Target, a peptidoglycan binding domain-containing protein from Alphaproteobacteria (possibly a single domain of it): MQVNAGGNAIKILQRLMQNFGQNLTVDGALGPKTCKIAHELWAQAPDHTVDAYGIARRNYYYQLADRRATSRKYARRRDGGKGGWIRRAEEFISPRFQLTDMEHQQRTASWA

Starting design, an 80-residue minibinder: MSLFSLLFAFLEAAGGKSLEEQEKEIEEFMELLLYLADKFSEDNDEEAKKRRREQIKELKEQVEEFIKDMKEAEEEEEEQ

This is the structural model for those sequences.
């Protein structure tokens, strides 16, 4: 382990890069190849990176509320509309990827 | 493969951990991205440096909001 608190994050990143077909070693170290690949990916898709994180964040909120009833009020308002968690996440999501009110209501329908 | 697919998969991989572990790993990932941007910005033009810093700043804002939302939910569950 060369990288302190970041070693696991680096290994996860390297493993994901490997799964997407990159030829590199999963060693938890910021070697030249890992840095080059990360830099090139970041430079190529900055707007999509923000969208992807926002979508993952929104999905995490729904999944947590699925298993924790006490969290549902943060994801769904009493009138059935989007709760604060969802609205905050969607501020960073391109409009074409935001849920419609119908999609949100369908996603939360089982929380009756 | 895209960077946002990597970030999404990273967040899913961390999803089974405690809130404090998730917060720590997200902070470490953002610090990794800042380190990479700073390192390569010294080798790139000014426009590329600005663009990378702006993207990392927006990601950090989202991560900070996510952590705050998770802490609020965790505190409420503990009170029950």
């Amino acid at each position: 382990m060369q990288v302190n608190a970041g070693g696991n994050a680096i290994k996860i990143l390297q493993r994901l890069m490997q799964n997407f077909g990159q030829n590199l070693t999963v060693d938890g170290a910021l070697g030249p190849k890992t840095c080059k690949i990360a830099h090139e990916l970041w430079a190529q898709a900055p707007d999509h990176t923000v969208d992807a994180y926002g979508i993952a964040r929104r999905n995490y909120y729904y999944q947590l509320a699925d298993r924790r009833a006490t969290s549902r009020k943060y994801a769904r308002r009493r009138d059935g509309g989007k709760g604060g968690w969802i609205r905050r996440a969607e501020e960073f999501i391109s409009p074409r990827f935001q849920l419609t009110d119908m999609e949100h209501q369908q996603r939360t329908a089982s929380w009756a | 493969m895209s960077l946002f697919s990597l970030l999404f998969a990273f967040l899913e991989a961390a999803g089974g951990k405690s809130l404090e572990e998730q917060e720590k790993e997200i902070e470490e990932f953002m610090e990794l991205l800042l380190y990479l941007a700073d390192k390569f910005s010294e080798d790139n033009d000014e426009e590329a440096k600005k663009r990378r810093r702006e993207q990392i700043k927006e990601l950090k804002e989202q991560v900070e909001e996510f952590i705050k939302d998770m802490k609020e939910a965790e505190e409420e569950e503990e009170e029950q």

The site is mostly helical. Binder helices 1 and 2 cover a hydrophobic patch that includes target Leu13, Leu16, Phe20 and Leu30, while helix 3 runs from target Trp42 past Tyr53, Tyr60 and Tyr61 to Trp85, passing Arg57 and Arg88. All structures and outcomes here are computed predictions, and none comes from an experiment.

## Variant 1

E58A/L59Y alters helix 3, where binder Glu58 grazes target Val50 and Phe92, and binder Leu59 packs against target Trp42, Thr49 and Tyr53. The pair is predicted to be deleterious. Ala58 contacts target Val50, and Tyr59 hydrogen-bonds to target Thr49 but leaves Trp42. The polar gain may not repay the lost packing.

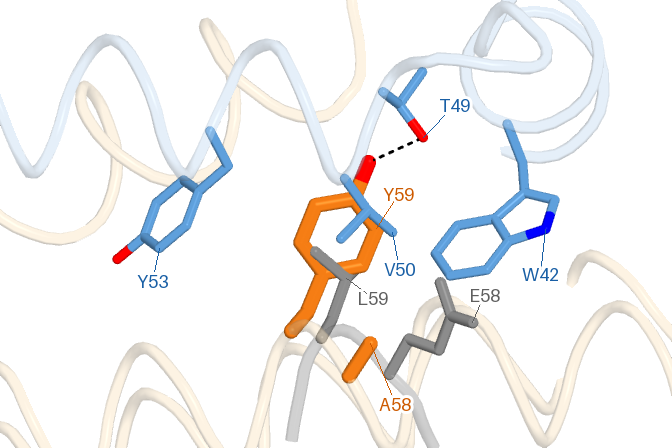
L59Y/E58A near target Trp42, Thr49, Val50 and Tyr53, with old side chains gray, new ones orange and target residues blue. Throughout, dashed lines are the polar contacts of just the one model drawn; a bond that most other predictions lack is treated as absent in the text.

## Variant 2

L3D/K24S replaces binder Leu3, which rests on target Trp42, and binder Lys24, which has no stable contact. The variant scores below the starting design. No reliable pose emerges, plausibly because aspartate brings charge to a hydrophobic contact.

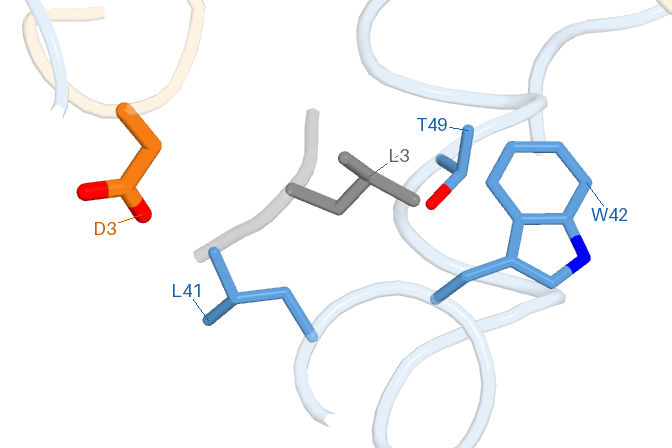
L3D, overlaid on the earlier design's pose, with target Leu41, Trp42 and Thr49.

## Variant 3

In F4W/D69N, binder Phe4 starts against target Thr49 and Ala52. Binder Asp69 forms salt bridges with target Arg57 and Arg88 and hydrogen-bonds to Tyr61. By the model, this variant is less likely to bind. Its placement is uncertain, but asparagine cannot keep the salt bridges, and tryptophan may be too bulky.

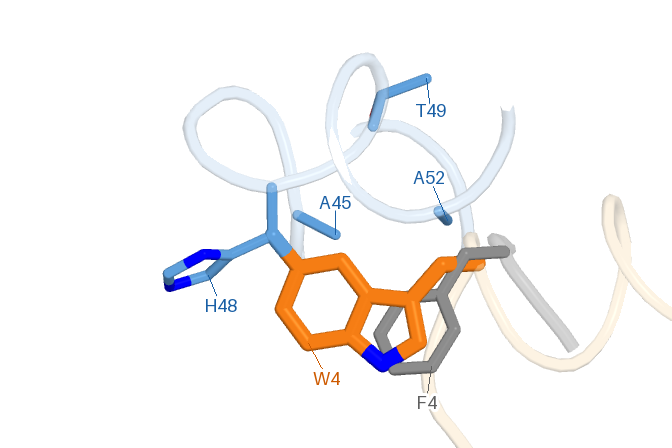
F4W with target Ala45, His48, Thr49 and Ala52.

## Variant 4

M1L/A13E changes binder Met1, which touches target Met17, Phe20, Gln22 and Leu41, and binder Ala13, which has no regular partner. The pair is predicted to be beneficial and becomes the best design so far. Leu1 keeps target Phe20 and Leu41, Glu13 brushes target Leu16 and Asn19, and binder Leu32 gains target Ala9 and Leu13. Helix 2 may sit better, though neither substitution can be credited alone.

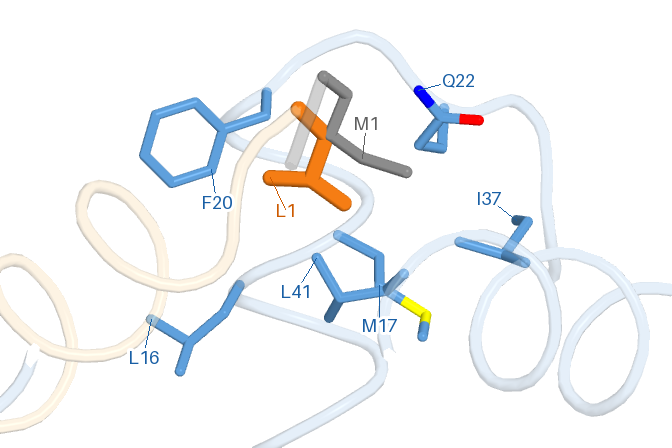
M1L with target Leu16, Met17, Phe20, Gln22, Ile37 and Leu41.

## Variant 5

L11P/E42I replaces binder Leu11, in helix 1 against target Tyr53, and the binder's loop residue Glu42, against target His39. The variant scores far below the best design so far. The model cannot place it with confidence. Proline lacks the backbone NH that a helix needs and is the likelier cause.

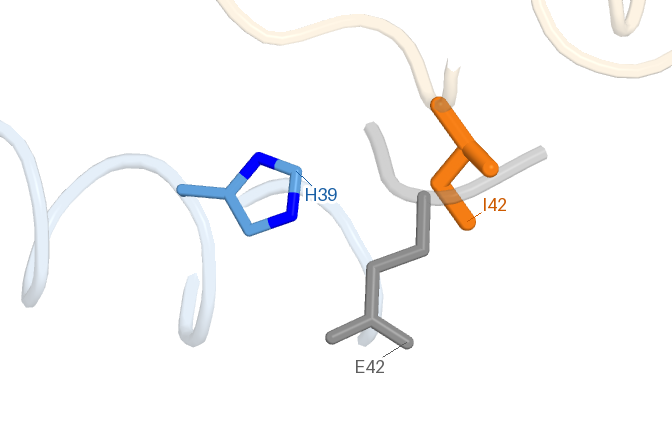
E42I with target His39.

## Variant 6

S5A removes the hydroxyl of binder Ser5, which lies against target Phe20. Binding is predicted to be weaker. Ala5 still touches that ring, and the contacts do not explain the decline.

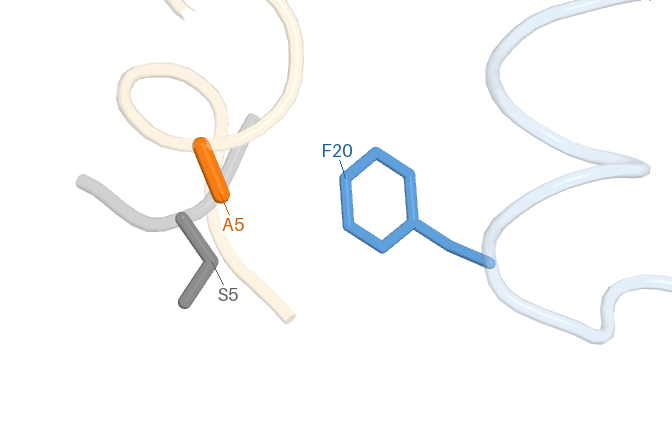
S5A with target Phe20.

## Variant 7

L7V/A9P alters helix 1, where binder Leu7 meets target Tyr53 and binder Ala9 meets target Phe20. The pair is predicted to be strongly deleterious. The pose shifts: Val7 has no lasting contact, Pro9 only skims target Ala9 and Ile12, and binder Leu1 and Ser5 leave target Phe20. Proline probably distorts the helix, and the shorter valine may add to the loss.

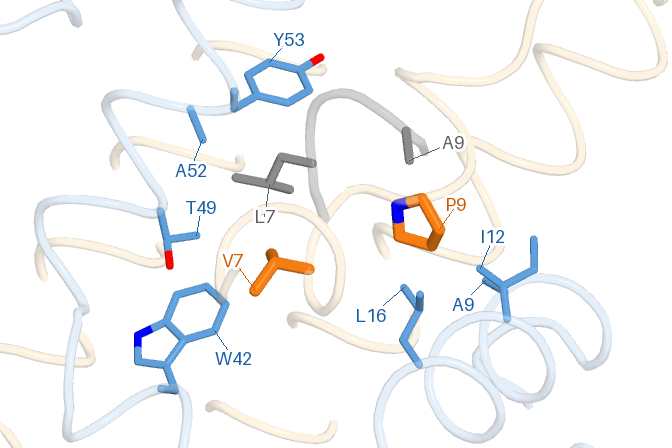
A9P/L7V with target Ala9, Ile12, Leu16, Trp42, Thr49, Ala52 and Tyr53.

## Variant 8

F4N/E58W replaces binder Phe4, here against target Ala52, Ile55 and Ala56, and binder Glu58, against target Val50. The model rates the variant less likely to bind. Asn4 keeps only target Ala52. Trp58 adds target Phe92, but binder Gln62 loses its hydrogen bond to the target's Val50 backbone. Either loss could outweigh the new aromatic contact.

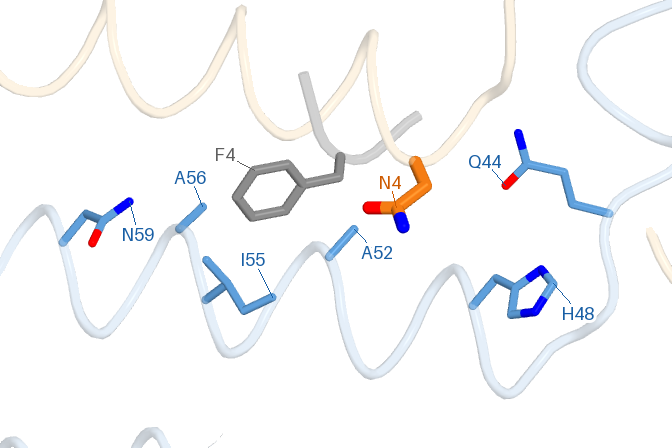
F4N with target Gln44, His48, Ala52, Ile55, Ala56 and Asn59.

## Variant 9

E42D/Q62M shortens binder Glu42, beside target His39, and replaces binder Gln62, which bonds to the target's Val50 backbone and packs against Tyr53 and Phe92. It scores below the best design so far. Asp42 loses its contact. Met62 packs against all three of glutamine's partners but cannot donate the hydrogen bond, which may be the cost.

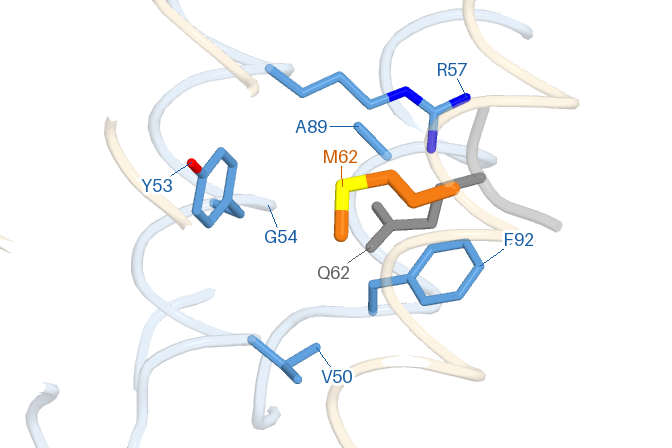
Q62M with target Val50, Tyr53, Gly54, Arg57, Ala89 and Phe92.

## Variant 10

Y35W/Q62M combines the same replacement of binder Gln62 with one at binder Tyr35, which here touches target Val3. The model predicts much weaker binding and finds no dependable pose. Since methionine allowed a pose in variant 9, the larger ring on helix 2 may be the added burden.

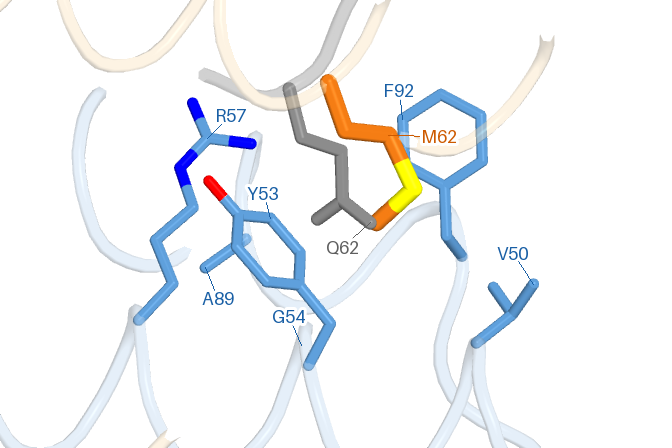
Q62M with target Val50, Tyr53, Gly54, Arg57, Ala89 and Phe92.

## Variant 11

E12Y/E72K replaces binder Glu12, in faint contact with target Tyr60, and binder Glu72, against target Tyr74. The predicted effect is deleterious. Tyr12 finds no partner, while Lys72 stays on target Tyr74. The contacts explain little, although a positive charge near target Lys73 could be unfavorable.

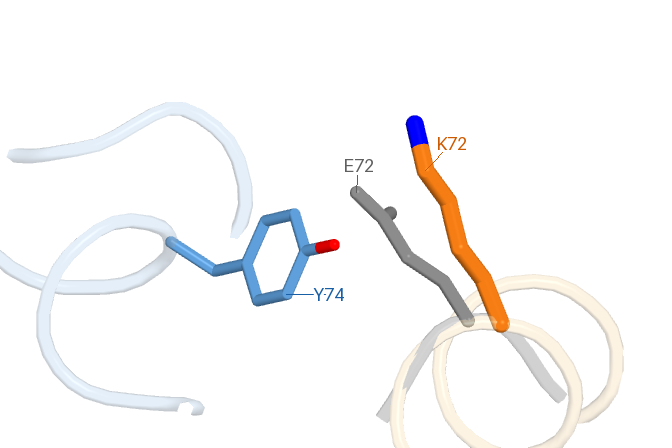
E72K with target Tyr74.

## Variant 12

F66Y adds a hydroxyl to binder Phe66, which packs against target Tyr60 and Tyr61. The variant is less likely to bind, by the model. Tyr66 keeps both contacts but gains no hydrogen bond to the target, so its hydroxyl may shed water without compensation.

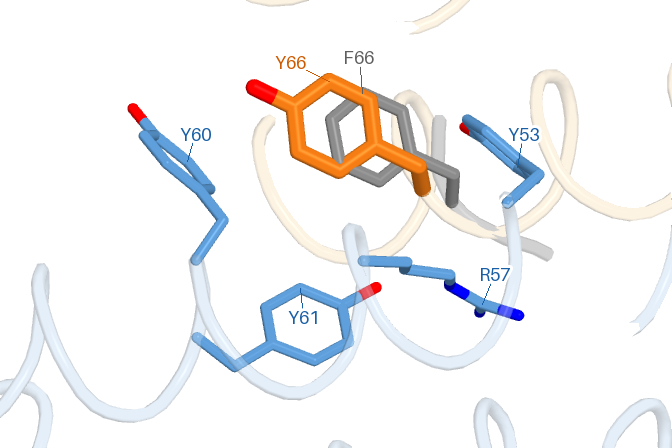
F66Y with target Tyr53, Arg57, Tyr60 and Tyr61.

## Variant 13

V63M lengthens binder Val63, which sits against target Tyr53. The variant is predicted to bind more tightly and is carried forward. Met63 keeps that contact, while binder Phe8 gains target Tyr53 and Arg57, and binder Leu59 gains target Thr49. The flexible, unbranched side chain probably lets helices 1 and 3 settle around the tyrosine.

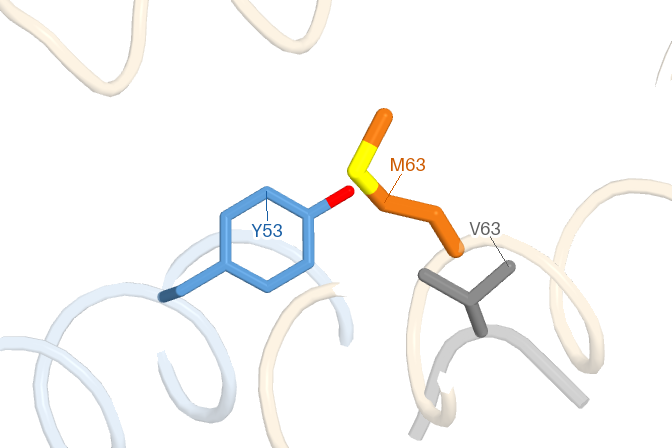
V63M with target Tyr53.

## Variant 14

F8Y/L11F changes binder Phe8, against target Tyr53, Ala56, Arg57 and Tyr60, and binder Leu11, at the fringe of target Tyr53. This pair scores below the best design so far. Tyr8 merely grazes target Asn59, Phe11 takes over target Tyr53 and Ala56, and binder Phe4 loses target Pro46, Thr49 and Tyr53. The hydroxyl or the competing ring may displace helix 1.

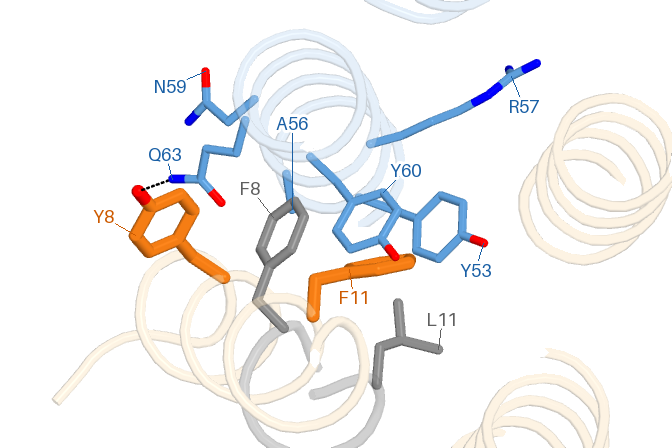
F8Y/L11F with target Tyr53, Ala56, Arg57, Asn59, Tyr60 and Gln63.

## Variant 15

S5I/E12S replaces binder Ser5, against target Phe20, and binder Glu12, just within reach of target Tyr60. The variant is far less likely to bind, by the model. Ile5 stays on target Phe20 and Ser12 makes no stable contact, while binder Phe4 and Phe8 both lose packing. Isoleucine may push helix 1 aside, but size cannot explain why alanine also scores below serine at position 5.

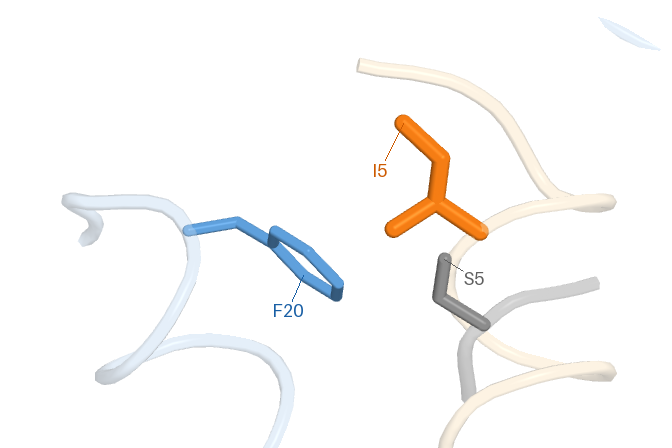
S5I with target Phe20.

## Variant 16

F4I/F8W replaces two helix 1 rings: binder Phe4, against target Pro46, Thr49, Ala52 and Tyr53, and binder Phe8, against target Tyr53, Ala56, Arg57 and Tyr60. The variant scores above the best design so far and replaces it. Ile4 keeps target Ala52 and Tyr53, and Trp8 keeps all its predecessor's partners. Binder Gln55 gains a hydrogen bond to the target's Pro46 backbone. A compact hydrophobic residue at position 4 may ease the fit, although its effect is not isolated.

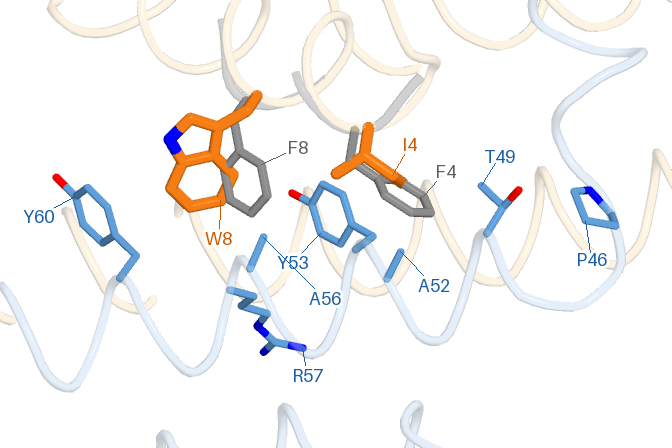
F8W/F4I with target Pro46, Thr49, Ala52, Tyr53, Ala56, Arg57 and Tyr60.

## Variant 17

L36I/E65D changes binder Leu36, against target Leu30 and Ala38, and binder Glu65, which forms a salt bridge with target Arg57 close to the like-charged Glu91. The pair is predicted to be neutral and is not retained. Ile36 adds target Cys35 and His39, whereas the shorter Asp65 loses the salt bridge. The two effects may cancel.

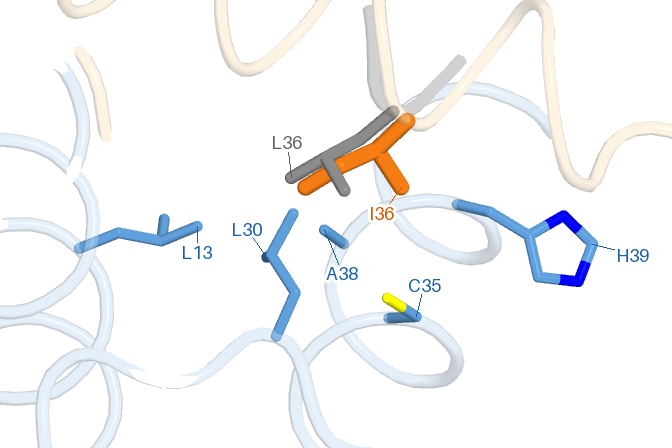
L36I with target Leu13, Leu30, Cys35, Ala38 and His39.

## Variant 18

W8F/E61Q restores phenylalanine in place of binder Trp8, which spans target Tyr53, Ala56, Arg57 and Tyr60, and neutralizes binder Glu61, against target Phe92. Tighter binding is predicted, and both substitutions are kept. Phe8 retains every partner but target Tyr60, and Gln61 stays on target Phe92. Removing a charge beside that ring, near target Glu91, may help. Tryptophan at position 8 appears dispensable.

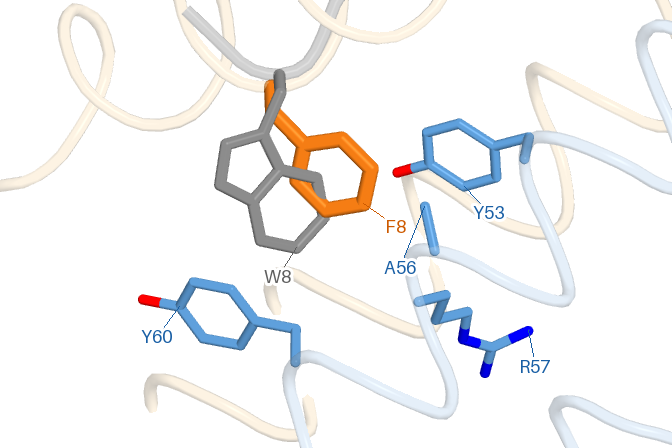
W8F with target Tyr53, Ala56, Arg57 and Tyr60.

## Variant 19

L3W/F40Q replaces binder Leu3, against target Leu41 and Trp42, and binder Phe40, against target Cys35 and His39. The model predicts a deleterious effect. Trp3 adds target Ala45 and a hydrogen bond to the target's Leu41 backbone, but Gln40 keeps only target His39. Losing the ring on helix 2 may outweigh those gains.

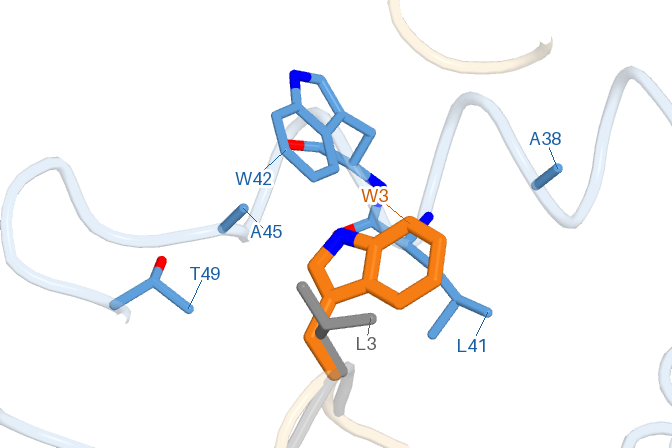
L3W with target Ala38, Leu41, Trp42, Ala45 and Thr49.

## Final design and target preferences

The best design overall is variant 18, which carries M1L/F4I/A13E/E61Q/V63M. It scores far above the starting design, and its predicted interface is a confident one.

Final sequence: LSLISLLFAFLEEAGGKSLEEQEKEIEEFMELLLYLADKFSEDNDEEAKKRRREQIKELKQQMEEFIKDMKEAEEEEEEQ

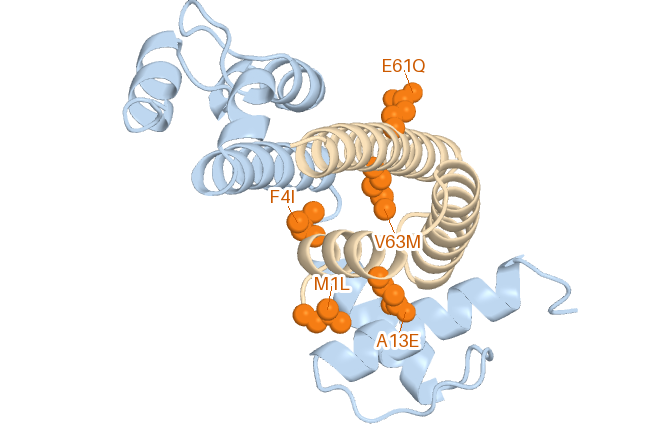
The final complex, with the target pale blue, the binder pale orange and side chains that differ from the start as orange spheres.

The predictions favor hydrophobic packing around target Tyr53, supplied by binder Ile4, Leu7, Phe8, Leu59 and Met63. Of the retained substitutions, only V63M is tested alone. On the neighboring surface, binder Leu1 and Leu3 cover target Phe20, Leu41 and Trp42, and binder Leu6, Phe10, Phe29 and Leu32 cover the patch around target Leu13 and Leu16. Binder Phe40 meets target Cys35 and His39, and binder Phe66 and Met70 meet target Tyr60 and Tyr61. Single substitutions favor phenylalanine over tyrosine at binder position 66 and serine over alanine at position 5.

The favored polar residues have specific partners. Binder Gln62 bonds to the target's Val50 backbone, and binder Asp69 pairs with target Arg57 and Arg88. Binder Glu13, Glu65 and Glu76 pair with target Arg15, Arg57 and Lys73, respectively, while neutral Gln61 lies against target Phe92.

The predictions argue against proline within helix 1, charged or polar replacements at hydrophobic contacts, and removal of the Gln62 hydrogen bond or the Asp69 charge, although most of this evidence comes from paired substitutions. Larger aromatic residues offer no dependable predicted gain, even where they add contacts.